An aspartate lies amid the helical site where a 94-residue minibinder meets its target, the rubrerythrin diiron-binding domain-containing protein of Candidatus Schekmanbacteria. Every structure and every change in binding described here is computed, not measured.

Target: MGKNELAIQELIRAIQAEKWGYEFYLGASQRAKDLKAKKIFLRLTQEEVDHQLALKKLLEKMDEDWDIEELTPVAMPGTDLPSLKKIAQSRISDKEALEIGIKMEEAAVNYYTELGRMVSSNEDKKFFKQLVEFEKEHLTSLQKSYSVIFDKS

Starting binder: MVTADEIKRELARMSPDDLRQLQAVLRYYNAGDEEAVRRLASSPRVKELIALLREVDAEFDRLPEKSPEEQAAVIKLHLEGRSLIFHAIMERLQ

In silico complex, binder last:
């Protein structure tokens, strides 16, 4: 009871964080000036949707039927990021957007690693291990884009 | 031009071992590490999928040269292809 209830709460929180990432990357892609930056922001926008759907499927396995479309976006736990409203109003650069994305993905790696430790079944541990690998790939891709675009010297 | 159906068909041919290899190779592919991709991609099915992704990425790199309708189609294909791969790995890899 207690462990399953905590896992459900953490899954809901994870979906809220993926929704935050979706809104962030969508805005960044629309404002991107560099084609390489636009490409990665677009890809990550879609992958945030895919992560939400994968997490929803896991909730359904736990007999939880949540309407994830109604969940409020909330930034990944352990971050000190500006609100989505402030980001949109500030007209941040591609460089700033990549920096925010890197912070988000670092936090996602940590958070999903901890969720993998909280779940009990080997199938669920494997689910989070695979998700962590996707979040690490996101982090690497953002860091590579940052380096290619801004570290040319 | 590559289609989402082609990507889907290649994924459907993959064994769990193919999907594990794809996941490992994809990290290096996205990082632009062609030597690692060549070294690690041994399955014909993984090689074919990577080749399809290269074609999609090449079309994306030419977006400024395309009409608005062509740009939308290339973006949709890029996103749909990546989504198909993600779901195959998450749903079928044990």
């Amino acid at each position: 009871m207690g462990k399953n209830e905590l896992a459900i709460q953490e899954l809901i929180r994870a979906i809220q964080a993926e929704k935050w990432g979706y809104e962030f990357y969508l805005g960044a892609s629309q404002r991107a000036k560099d084609l390489k930056a636009k490409k990665i922001f677009l890809r990550l926008t879609q992958e945030e949707v895919d992560h939400q759907l994968a997490l929803k499927k896991l909730l359904e396995k736990m007999d939880e039927d949540w309407d994830i479309e109604e969940l409020t976006p909330v930034a990944m736990p352990g971050t000190d990021l500006p609100s989505l409203k402030k980001i949109a109003q500030s007209r941040i650069s591609d460089k700033e957007a990549l920096e925010i994305g890197i912070k988000m993905e670092e936090a996602a790696v940590n958070y999903y690693t901890e969720l993998g430790r909280m779940v009990s079944s080997n199938e669920d541990k494997k689910f989070f291990k695979q998700l962590v690998e996707f979040e690490k790939e996101h982090l690497t891709s953002l860091q590579k884009s940052y380096s290619v675009i801004f570290d040319k010297s | 031009m590559v289609t989402a159906d082609e990507i889907k068909r290649e994924l459907a041919r993959m064994s769990p071992d193919d999907l594990r290899q794809l996941q490992a190779v994809l990290r290096y592919y996205n990082a632009g590490d062609e030597e690692a991709v060549r070294r690690l991609a041994s399955s014909p099915r993984v090689k074919e999928l990577i080749a399809l992704l290269r074609e999609v990425d090449a079309e994306f790199d030419r977006l400024p040269e395309k009409s608005p309708e062509e740009q939308a189609a290339v973006i949709k294909l890029h996103l749909e292809g990546r989504s198909l791969i993600f779901h195959a790995i998450m749903e079928r890899l044990q």

That aspartate, the target's Asp50, hydrogen-bonds to Ser83 and His87 on binder helix 5, which also reaches the target's Phe134. Binder helix 4 covers the target's Leu35, Lys39 and Leu42. Each step mutates the binder, starting from the parent, the best design so far.

The first step tests D61S+L63Y+L79F+L93F, and the predicted result is a large loss relative to the parent. In the parent, Asp61 on helix 4 pairs with the target's Lys39, Leu63 grazes its Leu35, Leu79 on helix 5 rests on its Leu42 and Gln46, and loop residue Leu93 meets its Gln130. Three new aromatic rings may crowd these sites, but no reliable pose emerges to show it.

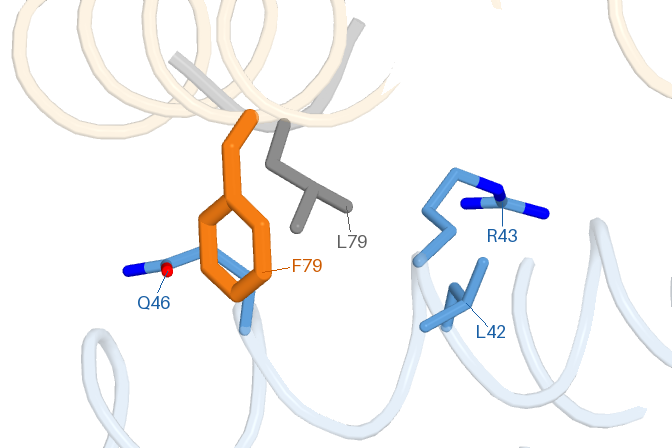
L79F overlaid on the parent's pose near target Leu42, Arg43 and Gln46, with the old side chain gray, the new one orange and target residues blue. In every panel, a dashed line is a polar contact in that particular model; some don't hold up in repeat predictions, and the text doesn't count them.

Following D61W+P64I on helix 4, predicted binding is sharply reduced. Trp61 trades the salt bridge for packing on the target's Lys36 and Lys39, while Ile64 keeps proline's contact with target Leu35. Nearby, the binder's Phe60 loses Leu35 and Leu42, suggesting that the added bulk unseats it.

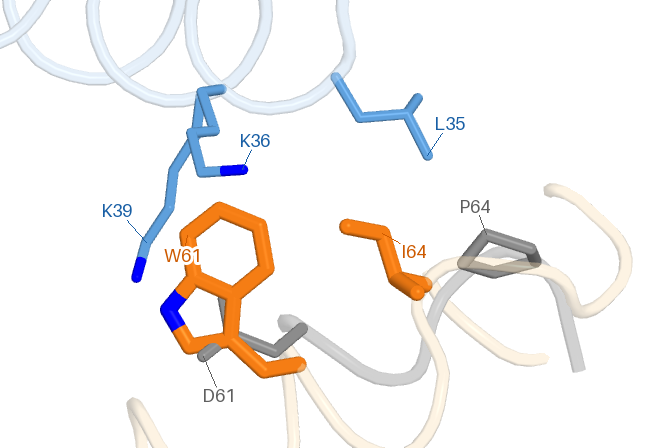
D61W+P64I beside target Leu35, Lys36 and Lys39.

With H87Y+M90N on helix 5, the binder is expected to fall far short of the parent. Tyr87 still lies against the target's Asp50 but lacks histidine's hydrogen bond. Met90 packed against target Phe127, Gln130 and Phe134, which the short, polar Asn90 hardly reaches, so this aromatic patch probably loses useful cover.

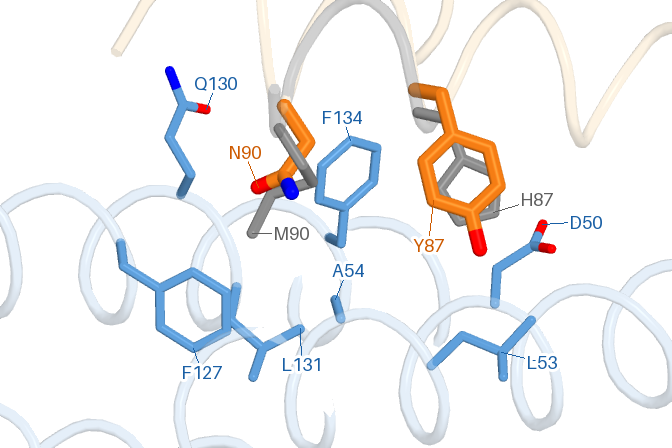
H87Y+M90N with target Asp50, Phe127, Gln130 and Phe134.

For D57N+S83V, the prediction is a large loss. Asn57 on helix 4 lacks the charge that paired with the target's Lys39, and Val83 on helix 5 lacks the hydroxyl that bonded to its Asp50. Either could matter, and the variant finds no dependable pose.

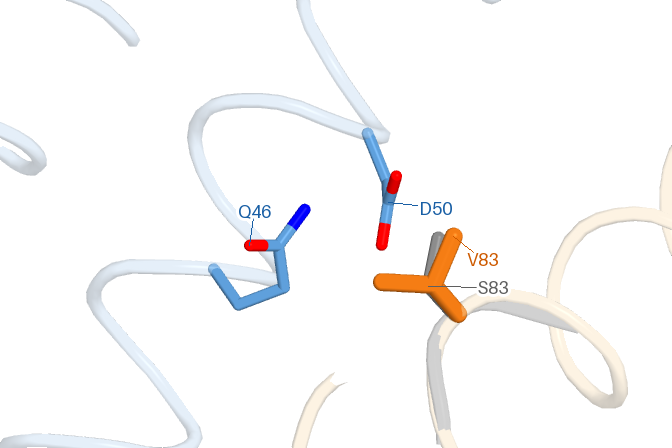
S83V overlaid on the parent's pose near target Gln46 and Asp50.

After N30I+R82H, modelled binding drops steeply. Asn30 on helix 2 hydrogen-bonded to the target's Glu137, which isoleucine's side chain cannot do, and Arg82 on helix 5 lay along target Arg43. The new pose is too uncertain to separate the two effects.

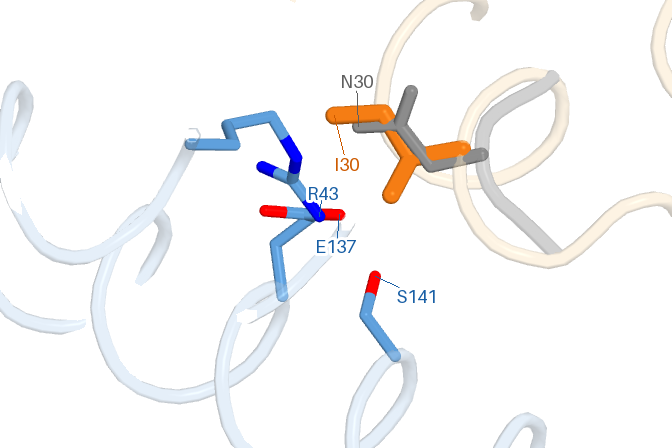
N30I overlaid on the parent's pose near target Arg43, Glu137 and Ser141.

Carrying N30D+H78Y, the binder is predicted to outbind the parent. Asp30 gives up the hydrogen bond to the target's Glu137, now a like-charged neighbor, but forms a salt bridge with target Arg43. On helix 5, Tyr78 lies against the target's Lys39 and Arg43, which histidine only brushed. Both changes suit basic residues, whose charged tips attract carboxylates and whose long stems can support a ring. This variant becomes the parent.

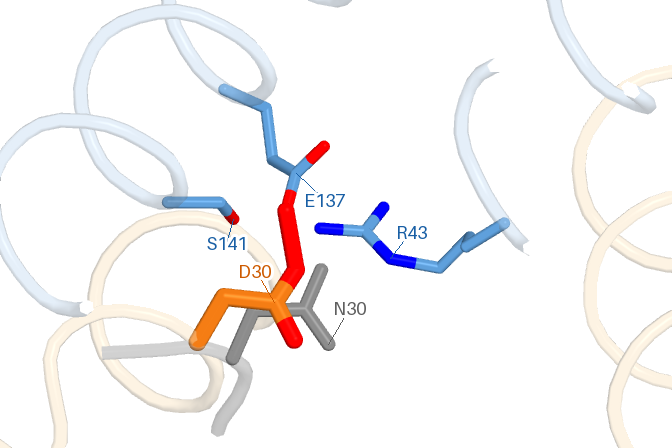
N30D among target Arg43, Glu137 and Ser141.

When H87F+I89V is tested, the computed result is a gain. Phe87 forfeits the hydrogen bond to the target's Asp50 but stays against it and reaches target Leu53, while Val89 keeps isoleucine's contact with target Phe134. The added nonpolar contact plausibly pays for the lost bond. Both helix 5 mutations are carried forward.

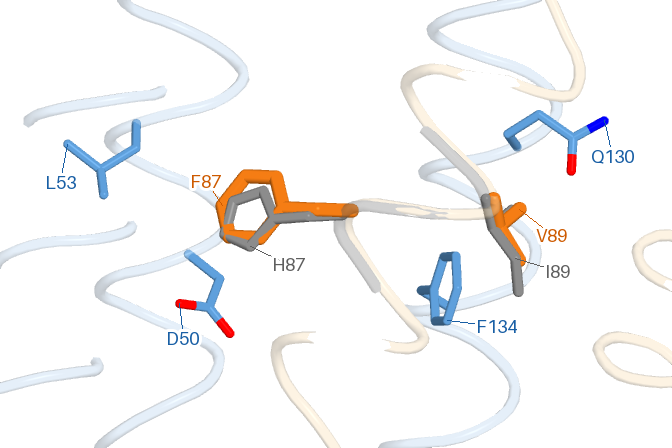
H87F+I89V with target Asp50, Leu53, Gln130 and Phe134.

Following I75M+S83N on helix 5, predicted binding is much weaker. Met75 still meets the target's Leu42, and Asn83 still hydrogen-bonds to its Asp50. However, the binder's Phe87 loses target Leu53 and its Met90 loses target Leu131, so the helix may sit less well even with the polar bond intact.

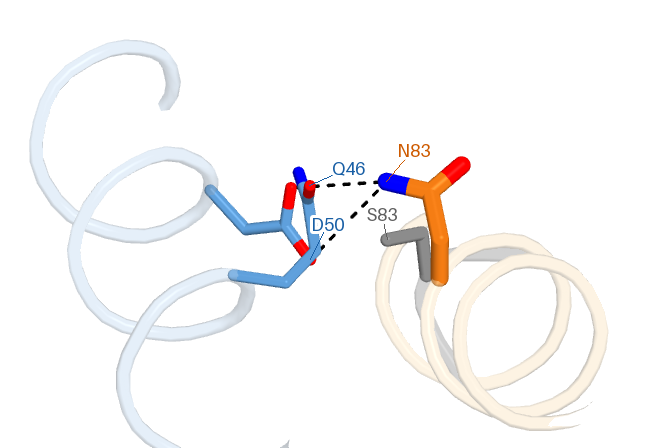
S83N beside target Gln46 and Asp50.

With Q23S+A31E+D61L+F86L, the binder should trail the parent badly, by the model's estimate. On helix 2, Ser23 loses glutamine's bond to the backbone of target Gln130, and Glu31 meets target Thr140 in place of alanine's backbone bond to Lys144. Leu61 drops the salt bridge to target Lys39. On helix 5, Phe86 spanned the target's Asp50, His51, Ala54, Leu131 and Phe134, whereas Leu86 keeps only Asp50 and Phe134 and adds Glu47. The damage is too widespread to assign.

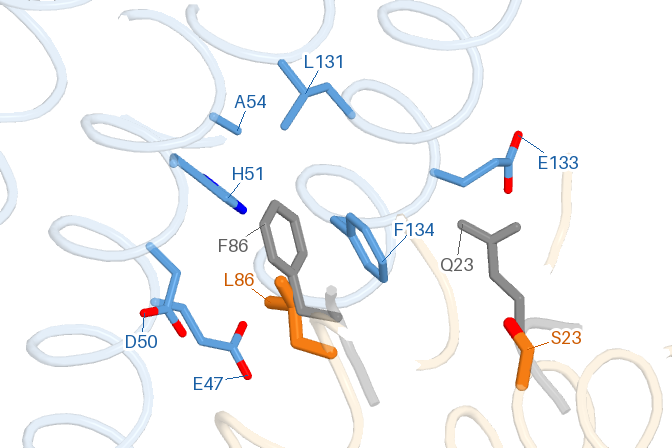
Q23S+F86L with target Glu47, Asp50, His51, Ala54, Leu131 and Phe134.

For L26E+D61T+R82L+E91I, the computed outcome is a heavy loss. Glu26 on helix 2 puts an acid near the target's Glu137, though contact stays marginal. Thr61, Leu82 and, on helix 5, Ile91 give up salt bridges to target Lys39, Glu137 and Lys57 respectively, while Leu82 remains against Arg43. Shedding these charge pairs together is a likely cause.

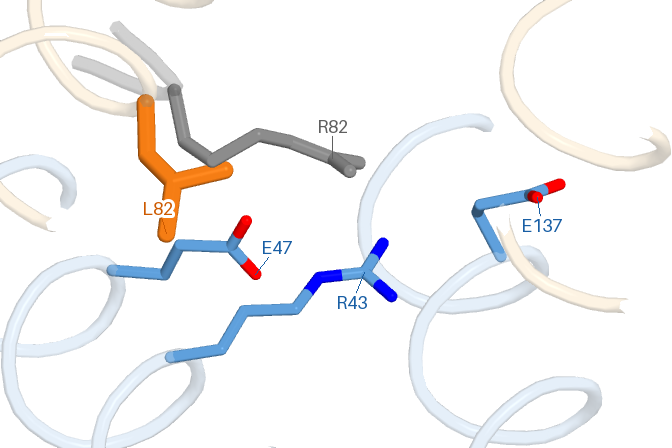
R82L among target Arg43, Glu47 and Glu137.

After F60E+F86L, predicted binding falls greatly, and no credible pose remains. Phe60 covered the target's Leu35, Lys39 and Leu42, a largely nonpolar surface where a carboxylate would be costly to bury. Leu86 also removes the ring that bridged target His51 and Phe134.

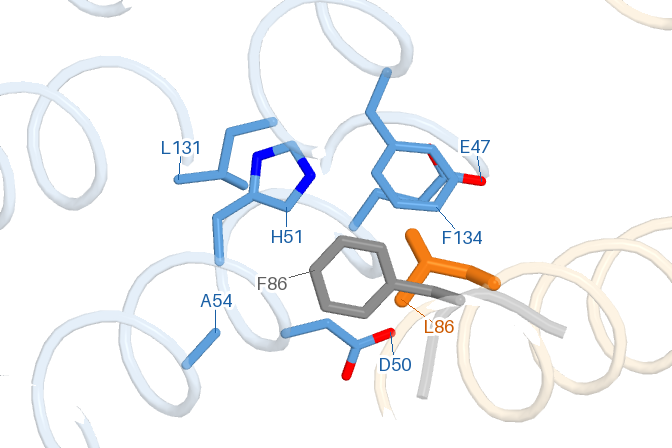
F86L with target Asp50, His51, Ala54, Leu131 and Phe134.

Given G32Y+D61S+L79M+V89I, the binder is expected to surpass the parent. Loop residue Tyr32 packs against the target's Lys36 and Val148, where glycine only grazed Lys144. The flexible Met79 keeps target Leu42 and Gln46 and exchanges Arg43 for Thr45, and Ile89 returns, still against target Phe134. Ser61 gives up the Lys39 salt bridge, which is evidently dispensable here. The binder's Phe60 and Leu63 gain target Lys38 and Leu35, and its Tyr78 bonds to the Lys39 backbone. Broader packing seems to outweigh some lost helix 2 contacts, and all four mutations enter the parent.

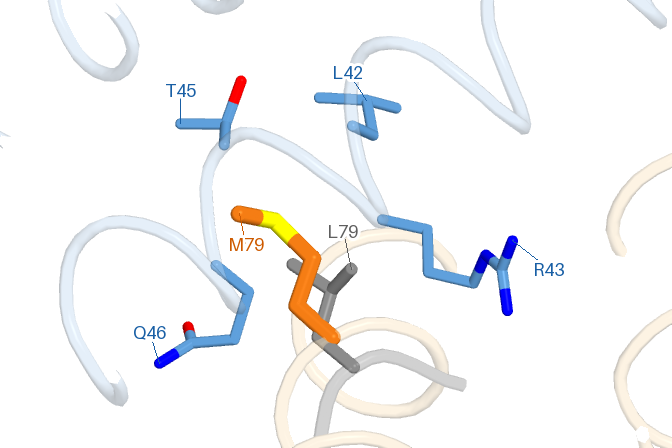
L79M among target Leu42, Arg43, Thr45 and Gln46.

The D57G+S83G variant shows a large predicted loss. Gly57 abandons the salt bridge to the target's Lys39, and Gly83 loses both the bond to its Asp50 and the packing on its Gln46. Glycine also tends to destabilize helices, which may compound the cost.

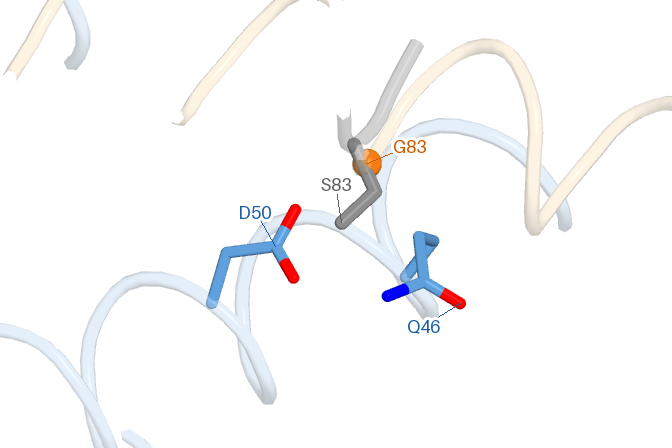
S83G beside target Gln46 and Asp50.

Following R27H+F86A, computed binding is severely reduced. On helix 2, His27 loses arginine's contact with the target's Glu137, and Ala86 makes no lasting contact at all. The binder's Phe87 also leaves target Leu53, and its Met90 leaves Phe127 and Gln130, as though the missing ring had steadied its neighbors.

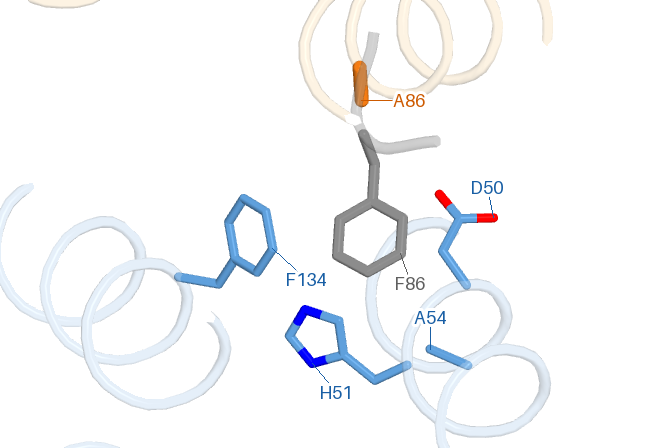
F86A with target Asp50, His51, Ala54 and Phe134.

With Q23R+S83Y+F87R+E91W, the binder is predicted to underperform the parent. Arg23, replacing a loosely engaged glutamine, pairs with the target's Glu137. Tyr83 keeps the bond to target Asp50, and Arg87 forms a salt bridge with Asp50 but loses Leu53. Trp91 trades the salt bridge with target Lys57 for a bond to Asp50 and packing on Leu53, Ala54 and Lys57. Yet the binder's Phe86 slips off target His51 and Ala54, so the new bonds may come at the expense of fit.

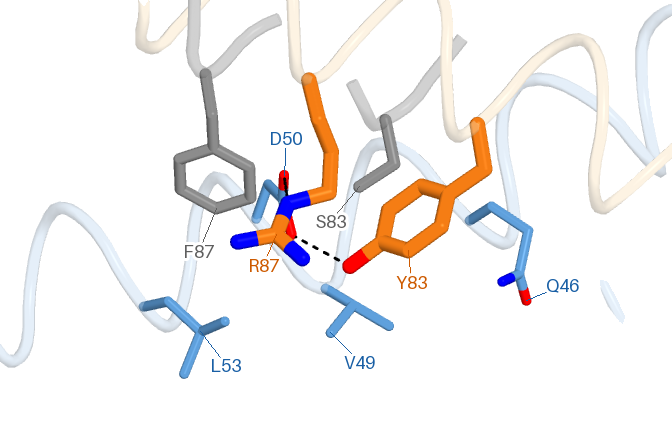
S83Y+F87R with target Gln46, Val49, Asp50 and Leu53.

For R38E+R82P, the model gives a loss relative to the parent. Binder position 38, on helix 3, has no stable target contact with either side chain. Pro82 still meets the target's Arg43, but proline lacks the backbone hydrogen that a helix needs and may distort helix 5.

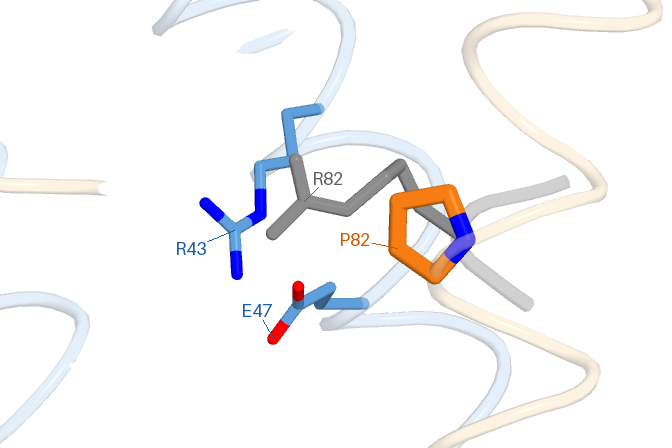
R82P beside target Arg43 and Glu47.

After R13S+R38E+Y78F+R82E, predicted binding is essentially unaltered, and the parent stays. Binder positions 13, on helix 1, and 38 remain out of contact. Phe78 loses tyrosine's bond to the target backbone but keeps the packing on Lys39, Leu42 and Arg43, suggesting that the ring matters more than the hydroxyl. Glu82, still against Arg43, swaps one like-charged neighbor for another, target Glu47. Since R38E is tolerated here, proline is the likelier cause of the previous loss.

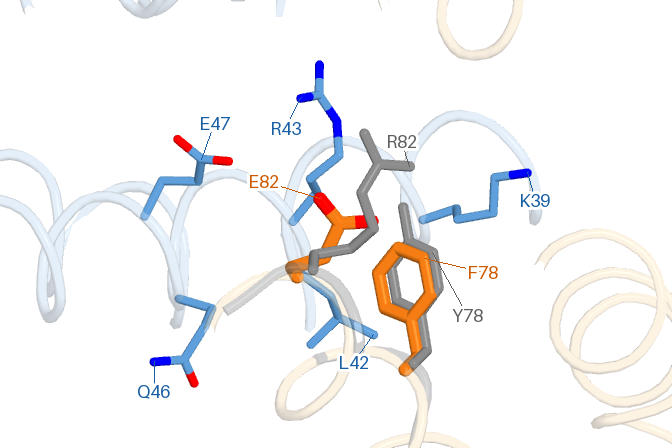
Y78F+R82E with target Lys39, Leu42, Arg43 and Glu47.

Bearing Y32N+F86T, the binder is expected to lag behind the parent. Asn32 loses tyrosine's contacts with the target's Lys36 and Val148, and Thr86 retains target Asp50 and Phe134 but not His51 or Ala54. Both smaller residues leave surface uncovered, which probably explains the decline.

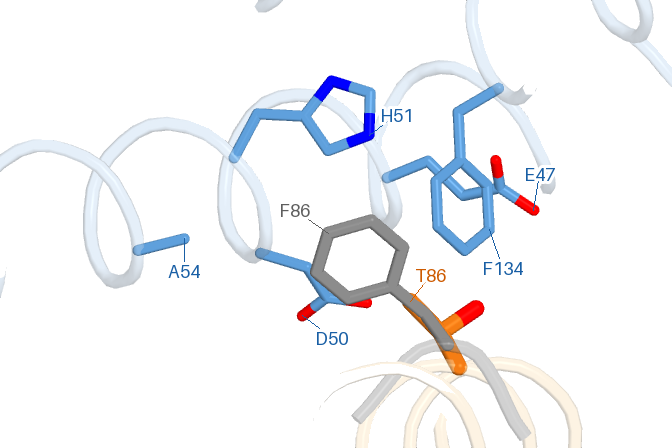
F86T with target Asp50, His51, Ala54 and Phe134.

The best design is therefore the one made by G32Y+D61S+L79M+V89I. It differs from the start by N30D+G32Y+D61S+H78Y+L79M+H87F, has a confidently modelled interface and is predicted to bind far better.

Final binder: MVTADEIKRELARMSPDDLRQLQAVLRYYDAYDEEAVRRLASSPRVKELIALLREVDAEFSRLPEKSPEEQAAVIKLYMEGRSLIFFAIMERLQ

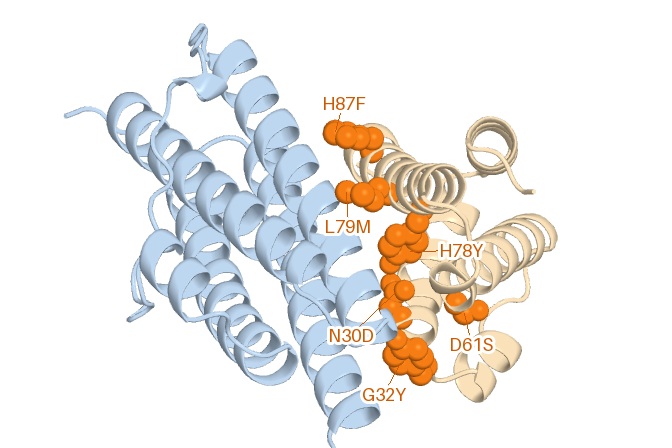
The final complex, with the target pale blue, the binder pale orange and the side chains that differ from the start as orange spheres.

The predictions favor broad nonpolar coverage of this target, framed by a few polar pairs, although mutations always came in groups and individual roles are inferred. Helix 5 carries most of the interface. It does best with Phe86 across the target's His51, Ala54 and Phe134, Phe87 on Leu53, Met90 on Phe127 and Phe134, and isoleucine or valine at 89. Binder Phe60, Met79 and an aromatic ring at 78 cover the region around target Leu42, while Tyr32 extends the edge to Lys36 and Val148.

Among polar contacts, the predictions favor the binder's small Ser83 against target Asp50, and its Asp30, Asp57 and Glu91 opposite target Arg43, Lys39 and Lys57. Position 61 can do without its charge, and 82 tolerates a reversed one. They argue against shrinking Phe86, making 60 or 90 polar, replacing Ser83, putting glycine or proline within the contact helices, and adding polar bonds at the cost of established packing.